The binder covers an exposed strand of an acyl-CoA thioesterase from Halobacteriales, along with the neighbouring strands, one side of a helix and a nearby loop. All the structures and binding outcomes here come from computation, and none has been tested in an assay.

Target sequence: MPTLLDSKAESRRLVLPAQANAIRTAHGGNVLKWMEQTGSMSAMHFCSGEVITAGFDRSRFHNPIPEGDIALIDAYVYEVGTSSMTIRVRCFHENHKTGERSLTSDAKMVSVAVDEDGQSVDVPDLSVETEAGKRLQDEALNAEN

Starting binder: SNKALLFPIVDRENGKIIQQAFFAFEFDENGKIISADFDFSDEAKKLSKEEKRELFDSYIDKYGSIYKKHFSKFDLEELRAAFEEYLKQ

The two are predicted to dock like this:
Amino acid sequence: MPTLLDSKAESRRLVLPAQANAIRTAHGGNVLKWMEQTGSMSAMHFCSGEVITAGFDRSRFHNPIPEGDIALIDAYVYEVGTSSMTIRVRCFHENHKTGERSLTSDAKMVSVAVDEDGQSVDVPDLSVETEAGKRLQDEALNAEN
Amino acid sequence: SNKALLFPIVDRENGKIIQQAFFAFEFDENGKIISADFDFSDEAKKLSKEEKRELFDSYIDKYGSIYKKHFSKFDLEELRAAFEEYLKQ
Repeated sequence: MPTLLDSKAESRRLVLPAQANAIRTAHGGNVLKWMEQTGSMSAMHFCSGEVITAGFDRSRFHNPIPEGDIALIDAYVYEVGTSSMTIRVRCFHENHKTGERSLTSDAKMVSVAVDEDGQSVDVPDLSVETEAGKRLQDEALNAEN
Repeated sequence: SNKALLFPIVDRENGKIIQQAFFAFEFDENGKIISADFDFSDEAKKLSKEEKRELFDSYIDKYGSIYKKHFSKFDLEELRAAFEEYLKQ
């Protein structure tokens, strides 16, 4: 039975000029794509299979990521249905010199496990056995509100 | 918060994932599309308008029912209209 902690995924991206908007911060479309990709990695690790993204609901904070700094994205599965997985996906601005981080987006993503024909397939039950896992699950549930 | 509908259109060959496109639709509280982004891989940018329509249609044929079940604001006519407007450019 996979755990919340087993599903953890992370990515870092340096924001390059081609990925920035006219005011030299990360373009929102690129951030969204990066968040979806990291969330899908978490879901695929959890279910050991293929997934699609069936929903995505994010809060954006008014602290965009400057060109030349880092988009740090993490994700984990904190709730499951029959074939669906609910994933918390966060994006942080990480200063490339100091490593200081501030949350820029916090999202609830729903992924569905699918077979080669695009039909939904069952996922494992979620196990949350450690205090660290329970804390992360509680944080994700509170962030929904 | 903004709800989004995301289509990561991927192709698989010999177990290898080859992403062809990423479409993102963002919605306001009333279910109206406020942003639509259509990002194609370098290879998929070479596709004709009709071939790009086939990518969209094939994805919807395969996964549309799942989206309809899990995303309450799913309205194919609005999504297609946004895609057709993009193709005119």

The binder's first strand pairs with the target's backbone around F56. Its second and third strands face the target helix bearing K33 and E36, while its first helix lies across target I52, A54 and V112. Each design is made from the best design so far, initially the starting binder, and compared with it.

The first design is D39N/I66L. D39, on the binder's third strand, forms a salt bridge with target K33, and I66, on its first helix, rests against target I52 and V112. Predicted affinity is lower, so the starting binder stays. N39 has no steady partner and L66 keeps only I52. Losing the charge pair or reshaping the hydrophobic contact could each be responsible.

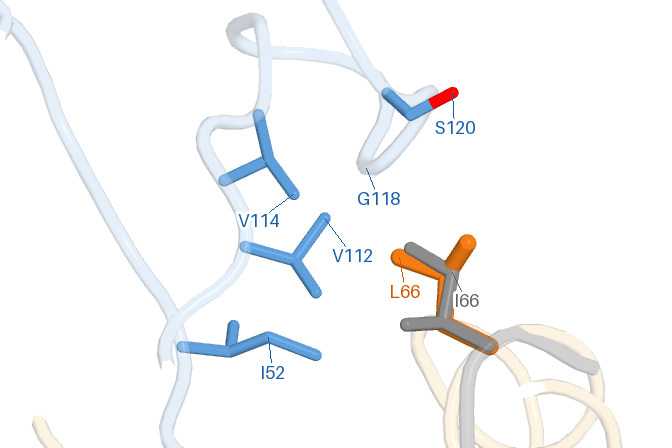
I66L near target I52, V112 and V114, with the old side chain in gray, the new one in orange and target residues in blue. Throughout, dashed lines are the polar contacts of just the one model drawn; only those that persist from model to model count as bonds in the text.

In F22E/Y59L, the second-strand F22 lies against target K33 and E36, while Y59 in the first helix only grazes target I52. The pair is expected to reduce affinity sharply, and no reliable binding pose emerges. Putting a carboxylate beside E36 in place of a broad ring is a plausible cause, though Y59L may contribute.

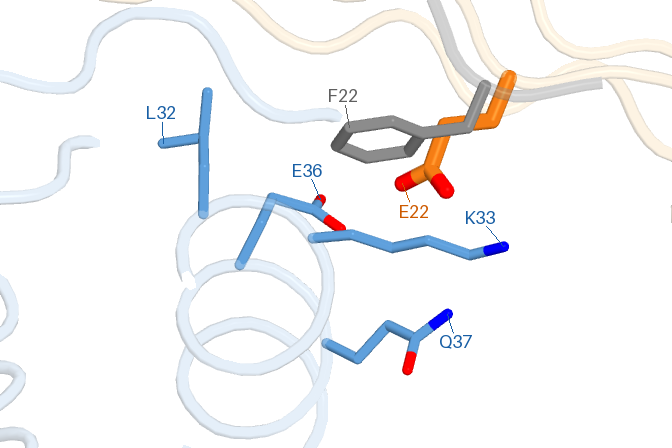
F22E with target L32, K33, E36 and Q37.

D11V/Q19L/K73F makes three polar binder residues hydrophobic. Q19, on the second strand, brushes target Q37, and neither D11 nor K73 has a steady target contact. The set is predicted to be very harmful. None of the new side chains engages the target, and elsewhere binder H70 loses target A54 while binder F71 gains A54 and V110. These shifts do not explain so large a drop.

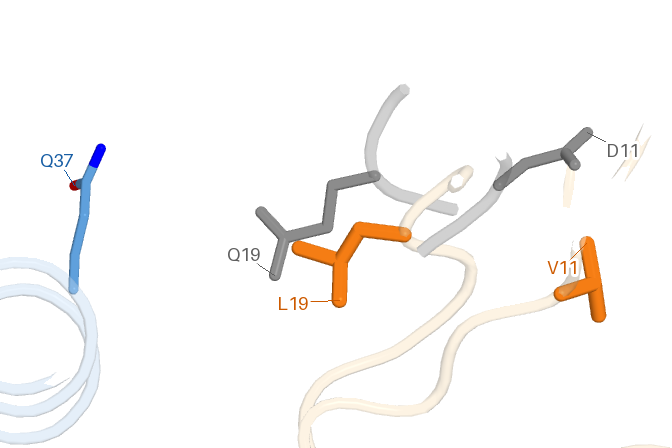
Q19L and D11V, shown with target Q37.

Next comes P8K/Y67W. P8, in the first strand, touches target E36. The helix residue Y67 covers target I52, T53 and A54 and hydrogen bonds to the T53 backbone. Predicted affinity falls. K8 still touches E36 and W67 keeps the hydrogen bond, but the indole packs only against A54. It may fit this patch less well than tyrosine, although losing the proline could also matter.

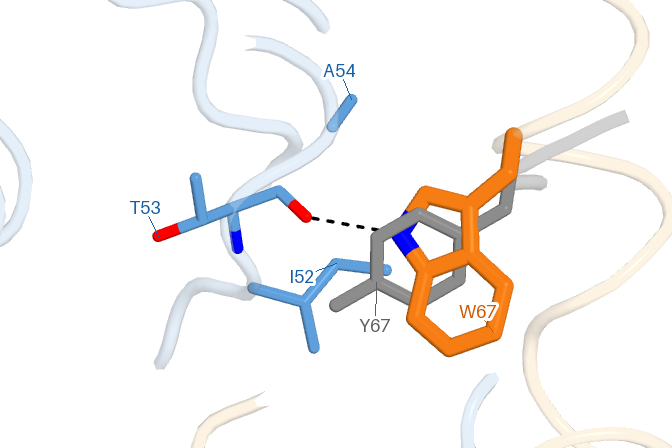
Y67W beside target I52, T53 and A54.

S1T/P8K/D39W alters the binder's N-terminal serine, which hydrogen bonds to target D57, along with the proline against target E36 and the aspartate paired with target K33. This combination is expected to reduce affinity. T1 moves against target R58 and S59, K8 forms a salt bridge with E36, and W39 hardly reaches K33. The new charge pair apparently does not make up for what is given up.

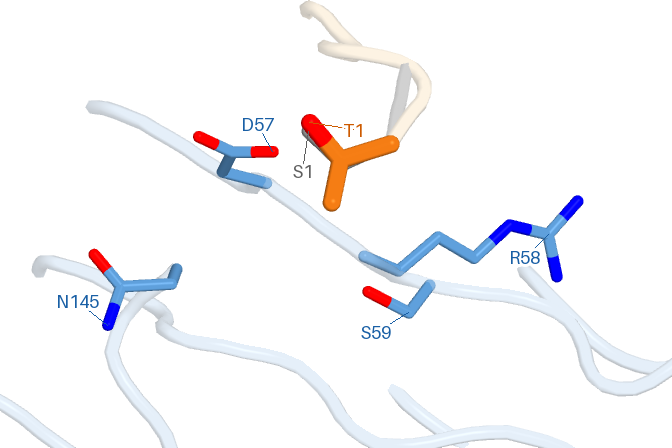
S1T with target D57, R58 and S59.

L6F/I66K changes two hydrophobic contacts. L6, in the first strand, nestles among target L32, E36, T53 and F56, and I66 sits on target I52 and V112. Predicted affinity is far lower, with no dependable pose. Phenylalanine may crowd the space leucine fills, and lysine would bring a charge onto a nonpolar patch, but their effects cannot be separated.

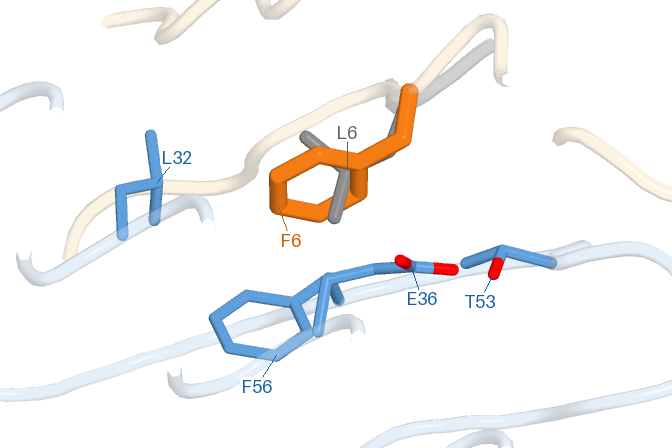
L6F among target L32, E36, T53 and F56.

With R12A/Y63S, two large side chains become small. R12, on the first strand, makes a salt bridge with target E50, and Y63, on the first helix, contacts target I52, V114 and G118. The changes are predicted to be severely harmful, and the binder has no convincing placement. Removing both a charge pair and an aromatic cover probably leaves too little holding this end of the site.

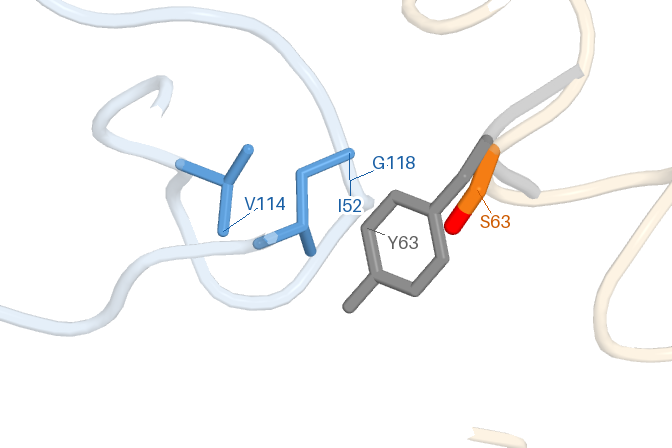
Y63S, overlaid on the earlier design's pose, with target I52, V114 and G118.

I9Y/I66F puts rings at first-strand I9, which has no steady target contact, and at I66, which meets target I52 and V112. A large loss of affinity is predicted, again without a trustworthy pose. Phenylalanine may be too bulky between the binder's helix and the target's sheet, or the tyrosine may disturb the binder's own fold.

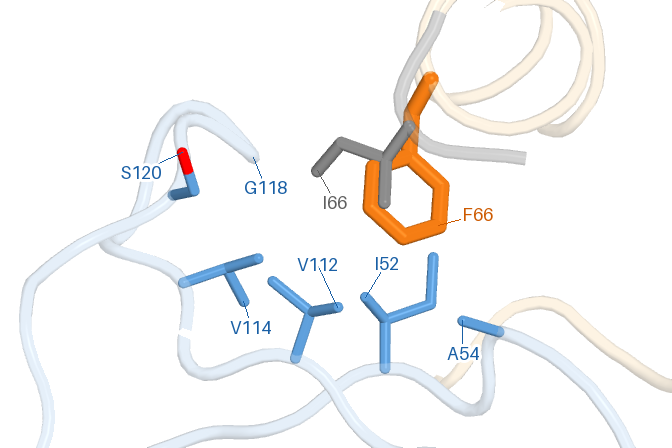
I66F with target I52, A54, V112 and V114.

N2F/A4I changes two residues near the N-terminus that bind through their backbones, N2 to target R58 and A4 to target F56. Predicted affinity is higher, and this becomes the best design so far. F2 gives up the R58 hydrogen bond but spreads over target G55, F56, D57, K108 and V110. I4 keeps its backbone bond and adds side-chain contact with F56. The likely gain is extra nonpolar surface buried alongside the strand pairing, and isoleucine also suits a strand well.

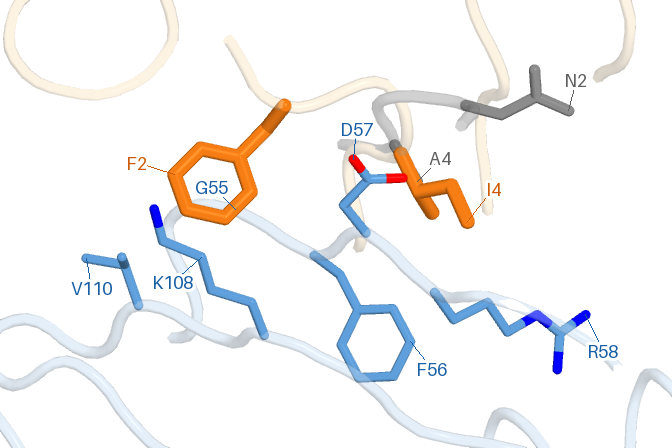
N2F and A4I, with the old binder overlaid on the new pose, near target G55, F56, D57, R58, K108 and V110.

On that background, L6N/R12F replaces the leucine among target L32, E36, T53 and F56 and the arginine paired with target E50. It is expected to reduce affinity greatly, and no pose can be assigned with confidence. A polar amide is probably a poor match for the largely nonpolar hollow, and phenylalanine cannot supply the charge pair.

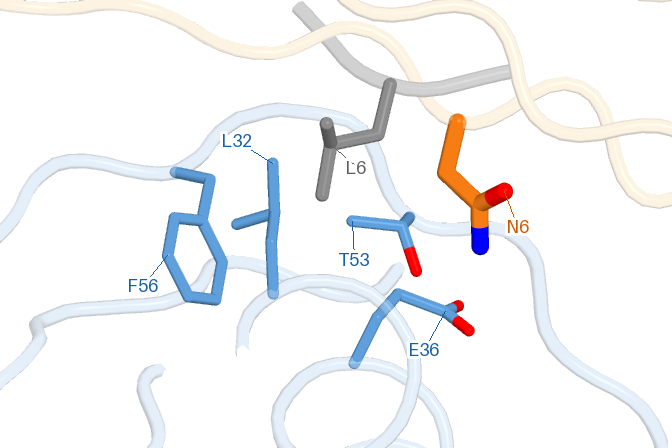
L6N, overlaid on the earlier design's pose, with target L32, E36, T53 and F56.

In Q19E/Y59H/S72E, Q19 starts in glancing contact with target K33 and Q37, while helix residue Y59 and loop residue S72 have no steady partner. The set is predicted to be helpful and is carried forward as the best design so far. E19 forms a salt bridge with K33, H59 just reaches target I52, and E72 makes no steady contact. Binder F2 and P8 pick up target M109 and I52 respectively, while binder L6 and Y67 lose contact with target T53. The salt bridge is the most obvious explanation, though it is not tested alone.

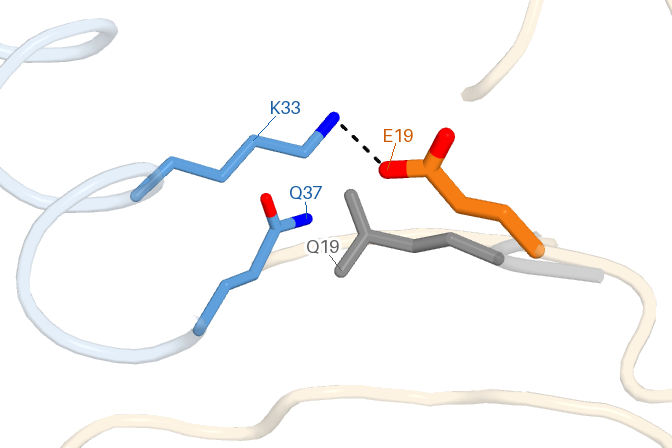
Q19E with target K33 and Q37.

F2N/Q20L restores asparagine where F2 covers target G55, F56, K108, M109 and V110, and changes Q20, which has no steady target contact. Predicted affinity drops. N2 only skims the target's strand and L20 finds no partner. Binder S1 and K3 regain polar bonds to target D57, but these seem a poor substitute for the buried ring.

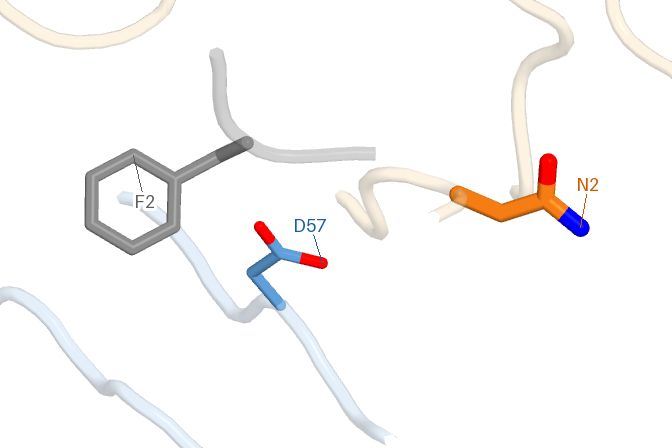
F2N, with the old binder overlaid on the new pose, beside target D57.

L6V/Y63G shortens the leucine against target L32, E36 and F56 and removes the ring against target I52, V114 and G118. The result is much lower predicted affinity. V6 still reaches L32 and F56 but trades E36 for T53, G63 has no steady contact, and binder F2 loses target K108 and M109. Glycine probably leaves a gap and may also loosen the binder's helix.

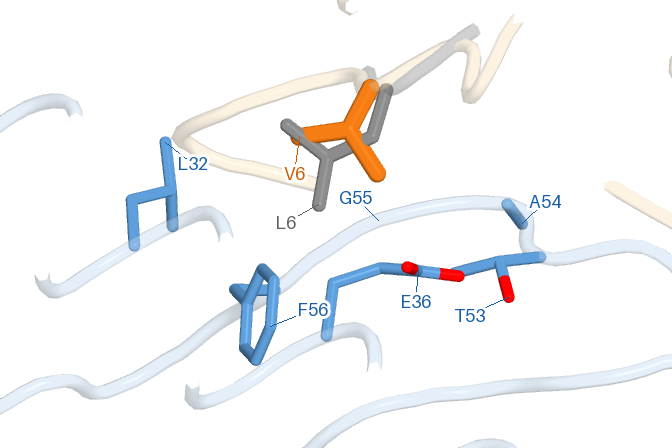
L6V with target L32, E36, T53 and F56.

L6A/F22M/K62Q changes that same leucine, the phenylalanine on target L32, K33 and E36, and the helix residue K62. This lysine hydrogen bonds to the backbone of target E116 and lies along D117 and G118. Together the changes are predicted to be very harmful. A6 and Q62 retain only faint contacts, and M22 keeps K33 and E36 but loses L32. The interface appears to thin at both the target's helix and its loop.

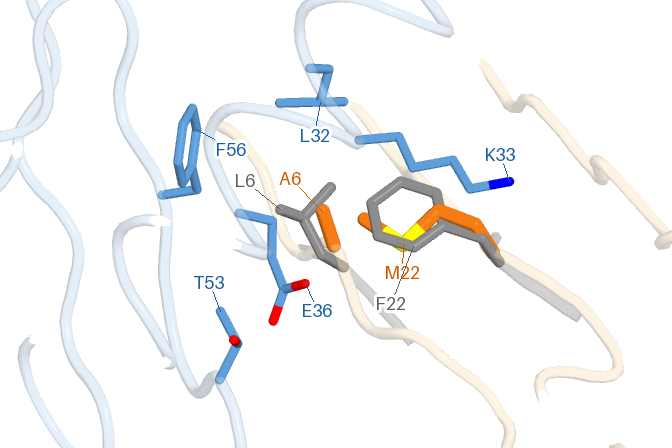
F22M and L6A near target L32, K33, E36, T53 and F56.

F22L/I66L places leucine at two hydrophobic positions, F22 against target L32, K33 and E36, and I66 against target I52 and V112. Affinity is expected to fall steeply. L22 touches only K33. L66 keeps both partners, but its binder neighbours Y63 and H70 lose target V114 and A54 respectively. Shape seems to matter as well as hydrophobicity, since leucine covers less than a ring and branches differently from isoleucine.

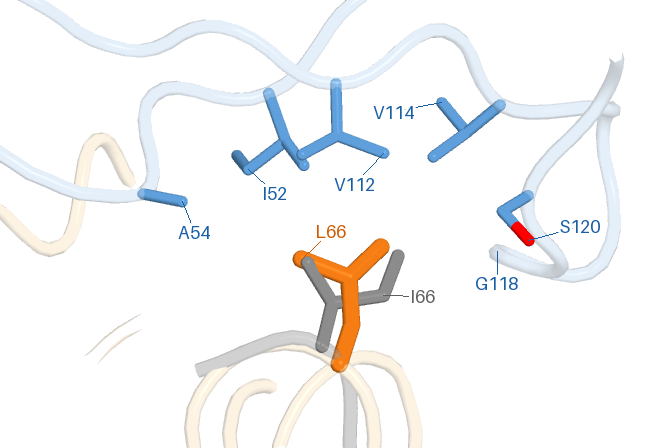
I66L with target I52, A54, V112 and V114.

L5Q/R12E/K62L involves first-strand L5, which grazes target A54, plus R12, paired with target E50, and K62, bonded to the target's E116 backbone. Predicted affinity is far lower, and no credible pose is found. E12 would face a like charge at E50, and leucine cannot make the side-chain hydrogen bond to the loop, so either could contribute.

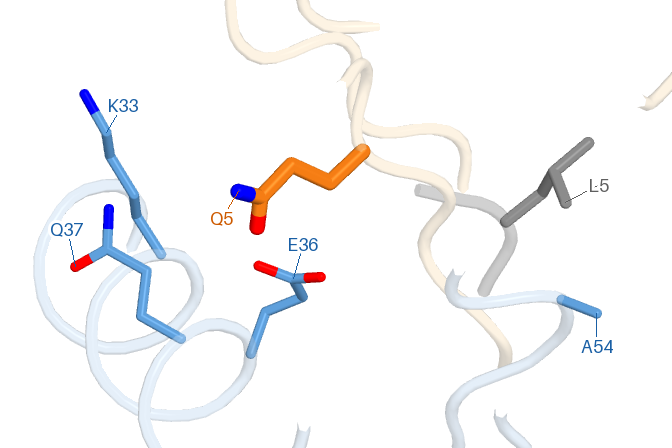
L5Q, overlaid on the earlier design's pose, with target K33, E36, Q37 and A54.

K62Q/F71D changes the lysine along target E116, D117 and G118 and the loop phenylalanine resting on target G55. The pair is expected to reduce affinity. Q62 only brushes the loop, D71 has no steady contact, and binder Y67 loses target I52. Glutamine is shorter than lysine and lacks a charge to complement this acidic loop, while aspartate is probably a poor cover for the flat surface at G55.

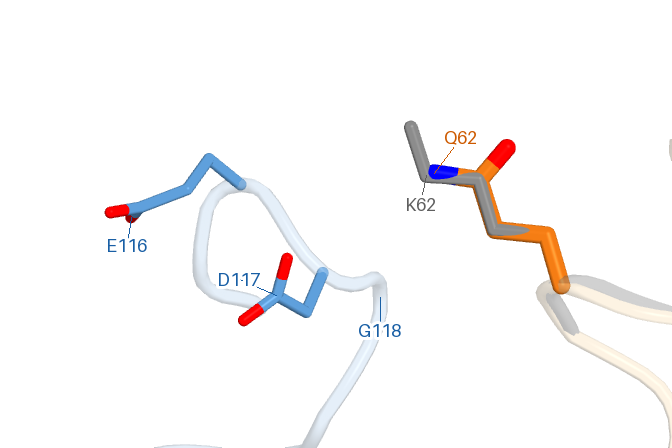
K62Q with target E116, D117 and G118.

The best design overall carries N2F/A4I/Q19E/Y59H/S72E. Its predicted affinity is far higher than the starting binder's, and its interface is modelled with confidence.

Final binder: SFKILLFPIVDRENGKIIEQAFFAFEFDENGKIISADFDFSDEAKKLSKEEKRELFDSHIDKYGSIYKKHFEKFDLEELRAAFEEYLKQ

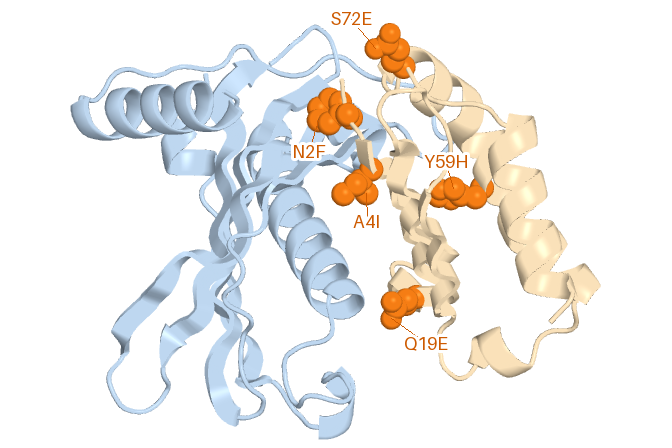
The whole final complex, with the target in pale blue, the binder in pale orange and the side chains that differ from the start as orange spheres.

For this target, the predictions favor backbone pairing at its F56, surrounded by well-fitted nonpolar side chains. On the binder, that means an aromatic ring at position 2 reaching target V110, isoleucine at 4, and leucine at 6 between target L32 and F56, with proline at 8 and phenylalanine at 22 against the target's helix. Binder Y63, I66, Y67, H70 and F71 cover the sheet around target I52, A54, G55 and V112. Around the rim, the predictions favor complementary charges: binder R12 for target E50, binder E19 and D39 for target K33, and binder K62 for the target's acidic loop.

They disfavor designs that shrink, enlarge or add polarity to the side chains at binder positions 6, 22, 63 and 66, that remove the rim charges, or that add hydrophobic residues where nothing touches the target. Because every design combines changes, the preference at any single position remains an inference.